The target is Immunity protein 22 from Actinomycetes.

Target sequence: MTDAGSLSDGALRNPGVVSIWAGHLPDEDAFDDYVSFRYPDDDDSWSPFTRDHGLGWVDEDQAEAAWFADGPYSLVDHSYGDSFAPAADEDLTRRFPDANSAYLVYDLDASAVLVSGSPLLAFLGAYPYRK

Starting binder: MPPRRDLSPDADQDLRDMLANTTRIFIRRLGEMLASGSASPAAIAQLIHKQVKRAARIIDNLERRARKRRKLERLERQQ

Predicted structure:
């Protein structure tokens, strides 16, 4: 068994890969609060999501969030979704059929973070993508 | 600590591309729904809501980057 400690600088960076989490939040405001970044100073940012998952190096510039409890949803609707949504939508439906939310981080491969996670959003996978 | 961001206007291009791509996808999907005549008002409203939120987050990021860029330029002139 591999024990994942704290993230090292740049260890998860992977151009051309998108990491996706999915889960179930009680409502859209709770989801927005969970994934929204706080900026205590110019050089620091965090969200409850990034702390729960030990991600340290995520910033909002590389992320997209989706709340889909009340409507049709496909990952194809994201910026570069044409290239990763066929595989990722299949995984989402199979593994998280009750999900109402998702969070995507481009150019990051989070599959190495073995102890990270929360009951709110769980890691779906890392997928190659094209811009 | 997060990595230092490249705050040049050219480095904003990824965010501008993301905004353009999501907007293009939104316009296509909305047009298909309207042309079909079968989409419910609730489905159309949800599509609009999702796009407004997505675009607002990207715009907020661009504004934050611009504000931080101006602060760094001011500090550099004070050296």

All structures and binding outcomes here are computed predictions, untested by experiment.

## Design 1

Problem: What is the expected outcome of giving the binder tryptophan in place of Lys53 and leucine in place of Arg64?

Solution: Probably much weaker binding, so the starting binder remains the reference. Lys53 forms salt bridges with the target's Glu28 and Asp32, and Arg64 with its Glu60. The variant cannot be placed reliably, plausibly because hydrophobic side chains leave these acids unpaired.

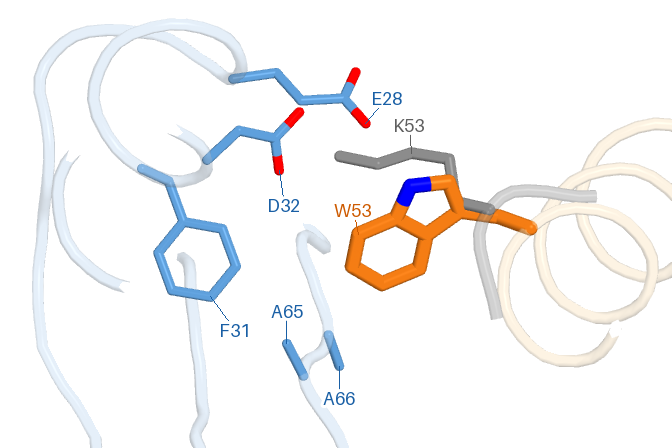
Tryptophan (orange) in place of Lys53 (gray), with target residues including Glu28 and Asp32 (blue). Here and below, any dashes link polar atoms that lie close in one sampled model; only those that persist from model to model count as bonds in the text.

## Design 2

Problem: Do tyrosine in place of Met1 and asparagine in place of Leu15 enhance binding?

Solution: No, predicted binding falls, and neither is kept. Tyr1 adds contact with the target's Asp43 as the binder's Pro2 loses it. Asn15 touches target Asp61, as leucine does, and adds a hydrogen bond. These contacts do not explain the decline.

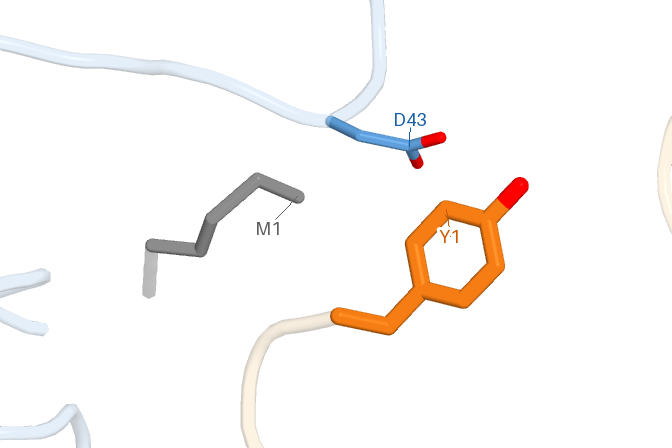
Tyrosine in place of Met1 near target Asp43, with the old binder overlaid on the new pose.

## Design 3

Problem: How would binding shift with phenylalanine in place of His49?

Solution: It would likely weaken sharply, so histidine stays. His49 hydrogen-bonds to the target's Glu28, whereas the variant has no dependable binding pose. Phenylalanine keeps a ring but cannot donate that bond, suggesting that polarity matters here.

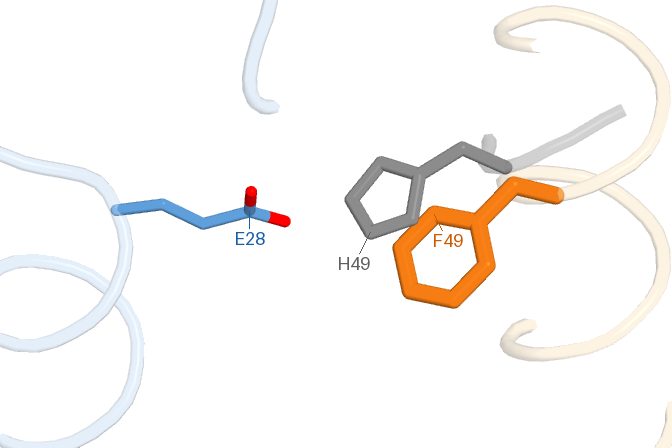
Phenylalanine in place of His49, with target Glu28.

## Design 4

Problem: Would a binder with aspartate in place of Asn21 and tryptophan in place of Arg29 bind better or worse?

Solution: Neither; the prediction is about the same, and the reference stands. Position 21 shifts from the target's Ser79 to its Tyr80, and position 29 loses a salt bridge to its Asp77. New bridges from the binder's Arg24 and Arg28 to target Asp82 may compensate.

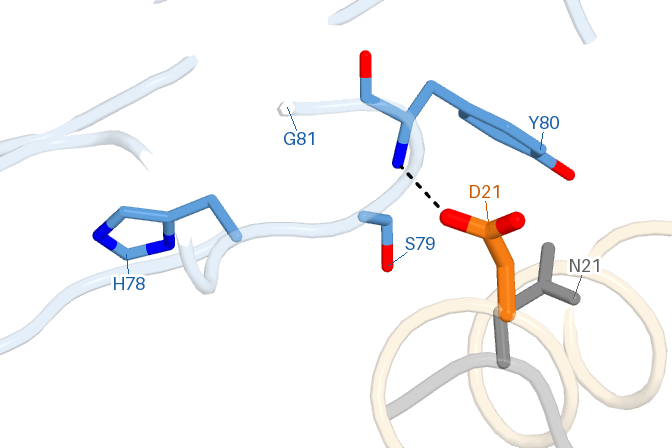
Aspartate in place of Asn21, with target Ser79 and Tyr80.

## Design 5

Problem: What is the expected outcome of valine in place of Lys50 and glutamate in place of Lys71?

Solution: Probably unchanged binding, and neither is adopted. Valine rests against the target's Phe68, as lysine does. Glu71 gives up the salt bridge to target Asp42, which is either dispensable or offset by gains elsewhere.

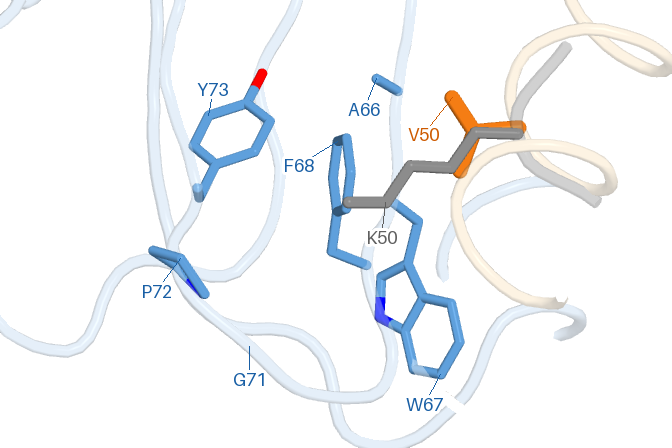
Valine in place of Lys50, with target Trp67, Phe68 and Tyr73.

## Design 6

Problem: Do glutamate in place of Leu15 and phenylalanine in place of Gln46 enhance binding?

Solution: No, predicted binding drops steeply, and both are discarded. Leu15 lies against the target's Asp61, while Gln46 only grazes its Trp67 and Gly71. Glutamate may repel Asp61, but without a trustworthy model of the complex, the bulky phenylalanine could equally be responsible.

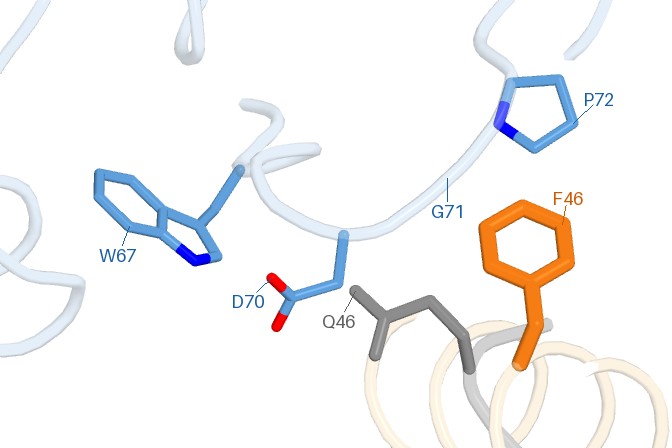
Phenylalanine in place of Gln46, with target Trp67 and Gly71.

## Design 7

Problem: How would binding shift with histidine in place of Asn21 and arginine in place of Lys71?

Solution: It would likely weaken greatly, so the reference holds. Asn21 touches the target's Ser79, and Lys71 pairs with its Asp42; the variant's placement is uncertain. Arginine preserves the charge, which hints at a poor fit for histidine, though neither mutation is tested alone.

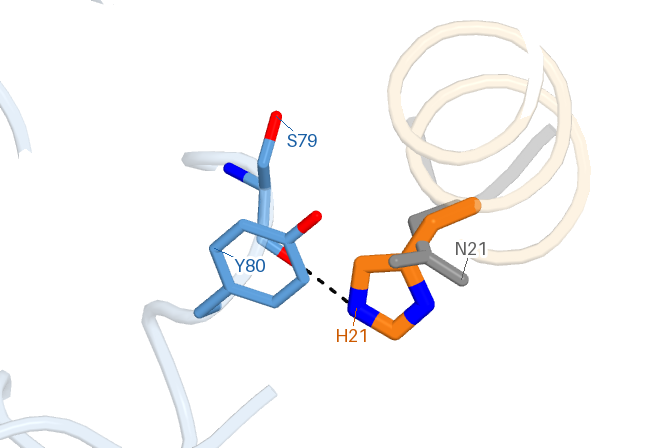
Histidine in place of Asn21, with target Ser79 and Tyr80.

## Design 8

Problem: Would a binder with leucine in place of Thr22 bind better or worse?

Solution: Better, by prediction, and it becomes the reference. From the binder's first helix, threonine touches the target's Ser79, while leucine also reaches its His78. The larger, nonpolar side chain probably fills the space along this loop more fully. Binder Arg28 also gains a salt bridge to target Asp82.

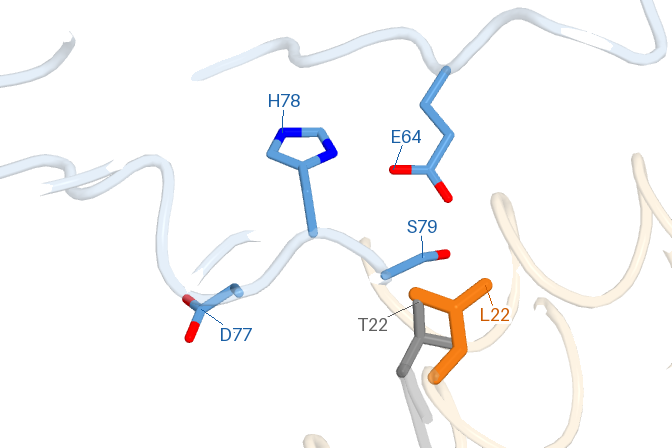
Leucine in place of Thr22, with target His78 and Ser79.

## Design 9

Problem: What is the expected outcome of valine in place of Ile25 and arginine in place of Asn61?

Solution: Probably little change, and neither is retained. The shorter valine keeps contact with the target's Asp77 but loses its Ser79. Binder Arg61 still touches target Asp61, yet drops asparagine's hydrogen bond and forms no salt bridge despite its charge.

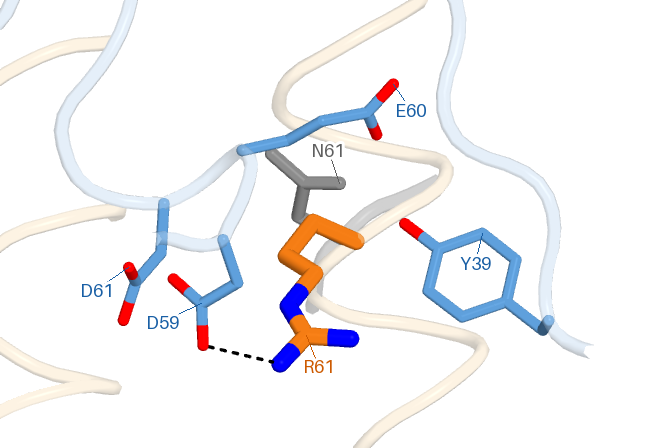
Arginine in place of Asn61, with target Glu60 and Asp61.

## Design 10

Problem: Do threonine in place of Lys50 and leucine in place of Lys68 enhance binding?

Solution: Yes, predicted binding improves, and both join Leu22 in the reference. Thr50 settles against the target's Phe68, which lysine only brushes. Leu68 keeps contact with target Asp42 but loses a hydrogen bond there and a salt bridge to neighbouring Asp43. Meanwhile, binder Arg4 engages target Asp9 and Asp43. Closer packing may help, but neither mutation can be credited alone.

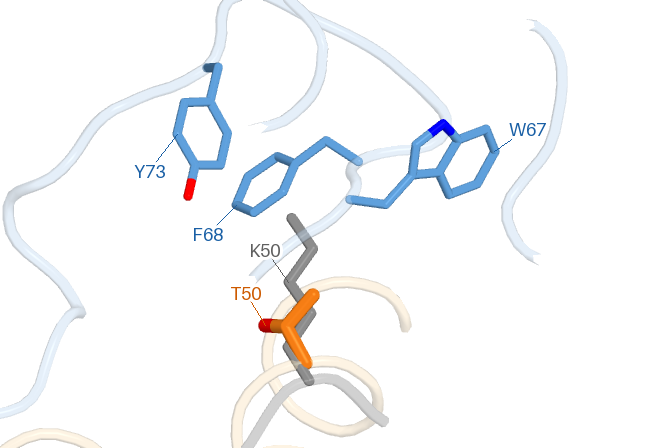
Threonine in place of Lys50, with target Trp67, Phe68 and Tyr73.

## Design 11

Problem: How would binding shift with arginine in place of Leu22?

Solution: It would likely weaken severely, so leucine stays. In this reference, leucine lightly touches the target's Glu64, Asp77 and Ser79. Arginine meets Ser79 and hydrogen-bonds to the Asp77 backbone but finds no salt bridge, so confining a long, charged side chain here may cost more than it returns.

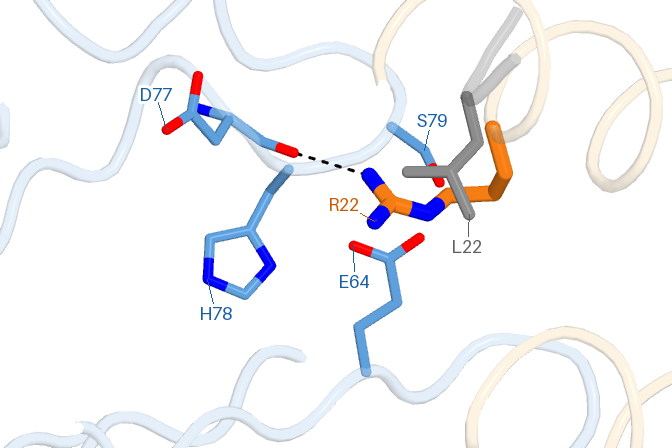
Arginine in place of Leu22, with target Glu64, Asp77 and Ser79.

## Design 12

Problem: Would a binder with glutamate in place of Arg29 and tyrosine in place of Arg54 bind better or worse?

Solution: Far worse, by prediction, and both are dropped. Arg29 pairs with the target's Asp77, while Arg54 hydrogen-bonds to that residue's backbone and to target His78. No convincing complex emerges for the variant: glutamate may repel Asp77, and the rigid tyrosine ring may fit poorly.

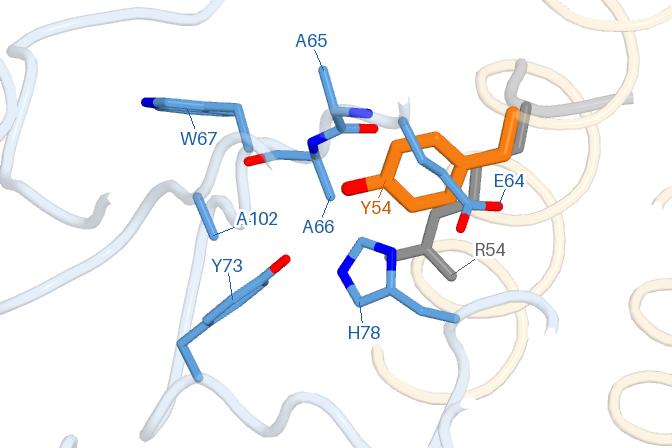
Tyrosine in place of Arg54, overlaid on the earlier pose, with target Ala65, Tyr73 and His78.

## Design 13

Problem: What is the expected outcome of lysine in place of Arg65 and asparagine in place of Lys71?

Solution: Probably greatly diminished binding, leaving the reference unchanged. Lys65 preserves the salt bridge to the target's Asp61, but Asn71 loses the one to its Asp42. Design 5 tolerates that loss, so rearrangement of the binder's N-terminal loop may matter more: Arg4 leaves target Asp9, and Arg5 approaches the target's similarly charged Arg13.

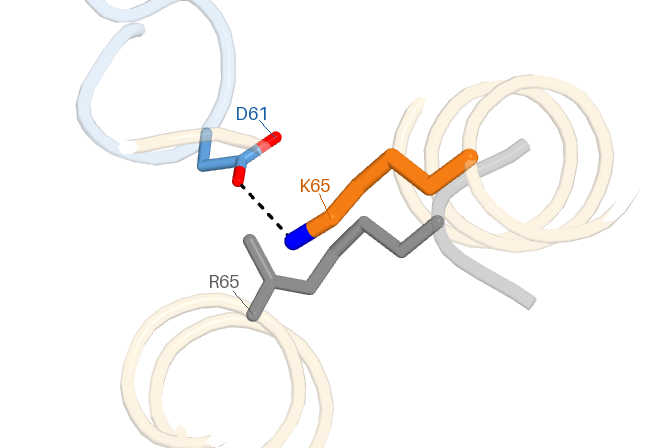
Lysine in place of Arg65, with target Asp61.

## Design 14

Problem: Do phenylalanine in place of Leu47 and glutamine in place of Arg54 enhance binding?

Solution: Yes, modelled binding strengthens, and both enter the reference. Phe47, like leucine, only skims the target. Gln54 keeps the hydrogen bond to target His78 while releasing the Asp77 backbone, and binder Met18 gains contact with target Glu64 and Ser79. The smaller glutamine may let the helices seat better, although its effect is not isolated.

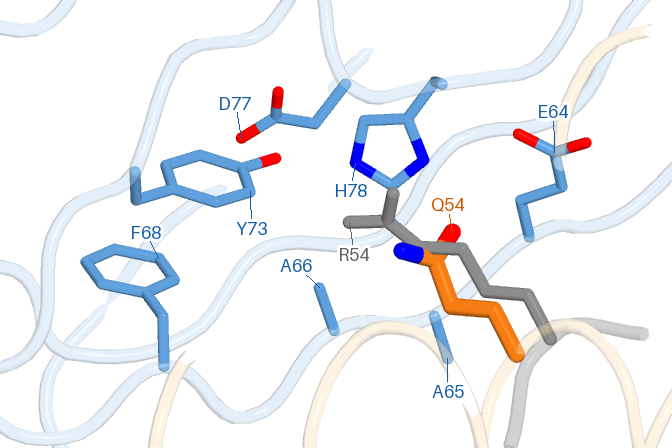
Glutamine in place of Arg54, with target Asp77 and His78.

## Design 15

Problem: How would binding shift with glycine in place of Arg4 and phenylalanine in place of Thr50?

Solution: It would likely weaken a great deal, and neither is kept. Glycine forfeits arginine's salt bridges to the target's Asp9 and Asp44. Phe50 trades threonine's contact with target Phe68 and hydrogen bond to the Trp67 backbone for contact with target Asp77 and His78. Either mutation could explain the decline.

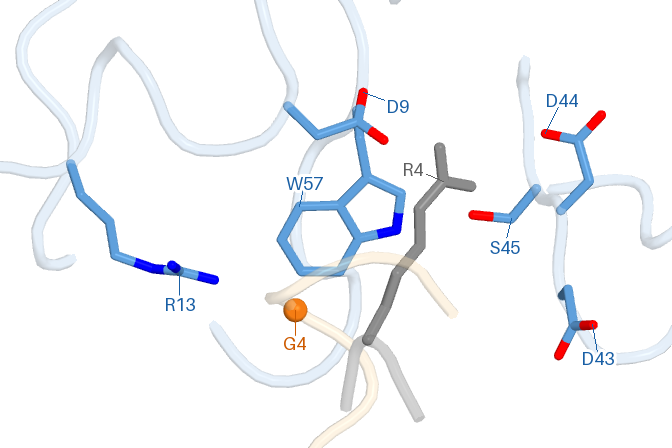
Glycine in place of Arg4, with target Asp9, Asp43, Asp44 and Trp57.

## Design 16

Problem: Would a binder with isoleucine in place of Met18 bind better or worse?

Solution: Worse, by prediction, so methionine remains. Met18 nestles among the target's Glu64, Ser79, Tyr80 and Tyr106, whereas isoleucine reaches only Ser79 and Tyr80. A long, flexible side chain seems to suit this site better than a shorter, branched one.

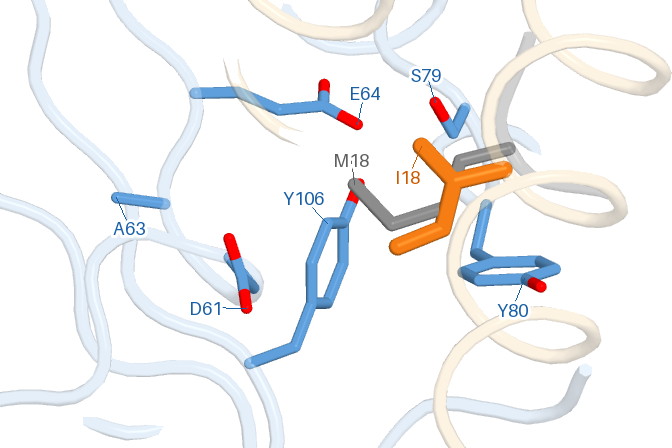
Isoleucine in place of Met18, with target Glu64, Ser79, Tyr80 and Tyr106.

## Design 17

Problem: What is the expected outcome of arginine in place of Leu15?

Solution: Probably unchanged binding, so leucine stays. Arginine maintains contact with the target's Asp61 and adds a hydrogen bond to its backbone. It also sits near target Lys131, where charge repulsion may cancel the gain.

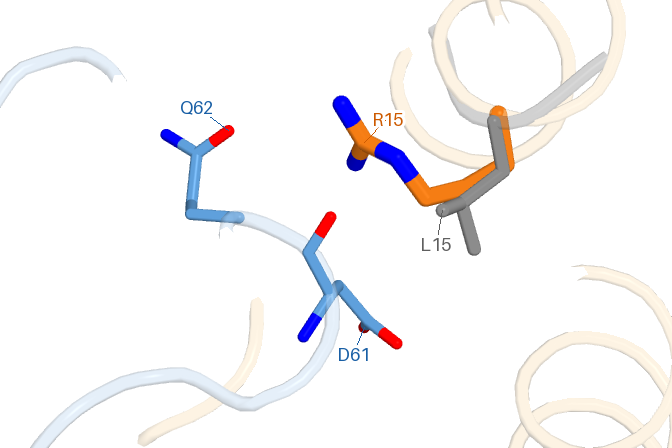
Arginine in place of Leu15, with target Asp61 and Gln62.

## Design 18

Problem: Do glutamate in place of Arg28 and methionine in place of Arg65 enhance binding?

Solution: No, predicted binding is far weaker, and both are rejected. Arg28 forms a salt bridge with the target's Asp82, and Arg65 with its Asp61. Neither replacement holds a lasting contact, so lost charge pairing is the likely cause.

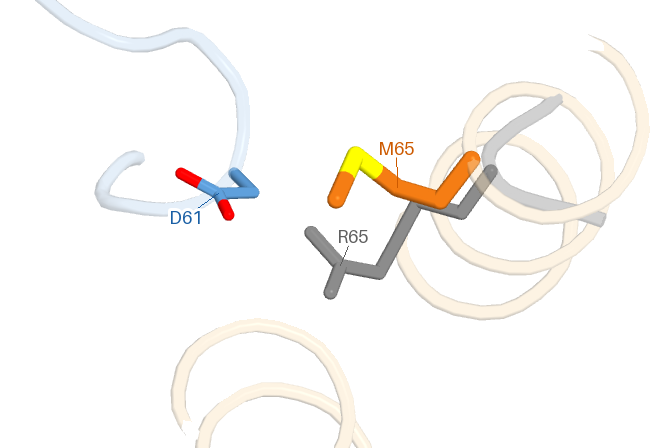
Methionine in place of Arg65, with target Asp61.

## What the target wants

Design 14 is the best overall, with far better predicted binding than the start. It carries leucine in place of Thr22, phenylalanine in place of Leu47, threonine in place of Lys50, glutamine in place of Arg54 and leucine in place of Lys68.

Final binder: MPPRRDLSPDADQDLRDMLANLTRIFIRRLGEMLASGSASPAAIAQFIHTQVKQAARIIDNLERRARLRRKLERLERQQ

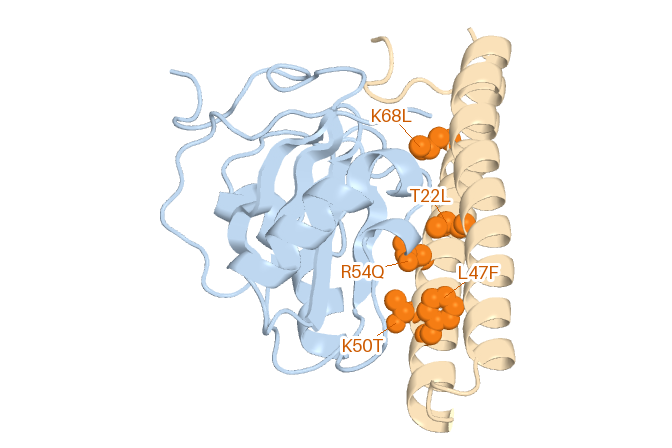
The final complex, with the target pale blue, the binder pale orange and the mutated side chains as orange spheres.

The predictions favor positive binder side chains facing the target's acids: Arg4 toward Asp9 and Asp44, Arg28 toward Asp82, Lys53 toward Glu28 and Asp32, and Arg65 toward Asp61. That evidence comes from paired mutations, and the bridges from binder Arg29 and Lys71 can sometimes be spared.

Between these charges, they favor uncharged side chains of suitable size. Single mutations support a flexible methionine at binder position 18, a nonpolar leucine at 22 and a hydrogen-bonding histidine at 49. Paired mutations point to a compact threonine at 50 and a polar glutamine at 54.

They disfavor isoleucine at 18, arginine at 22 and phenylalanine at 49 and, less certainly, glutamate at 15, 28 or 29 and bulky rings at 46, 50, 53 or 54.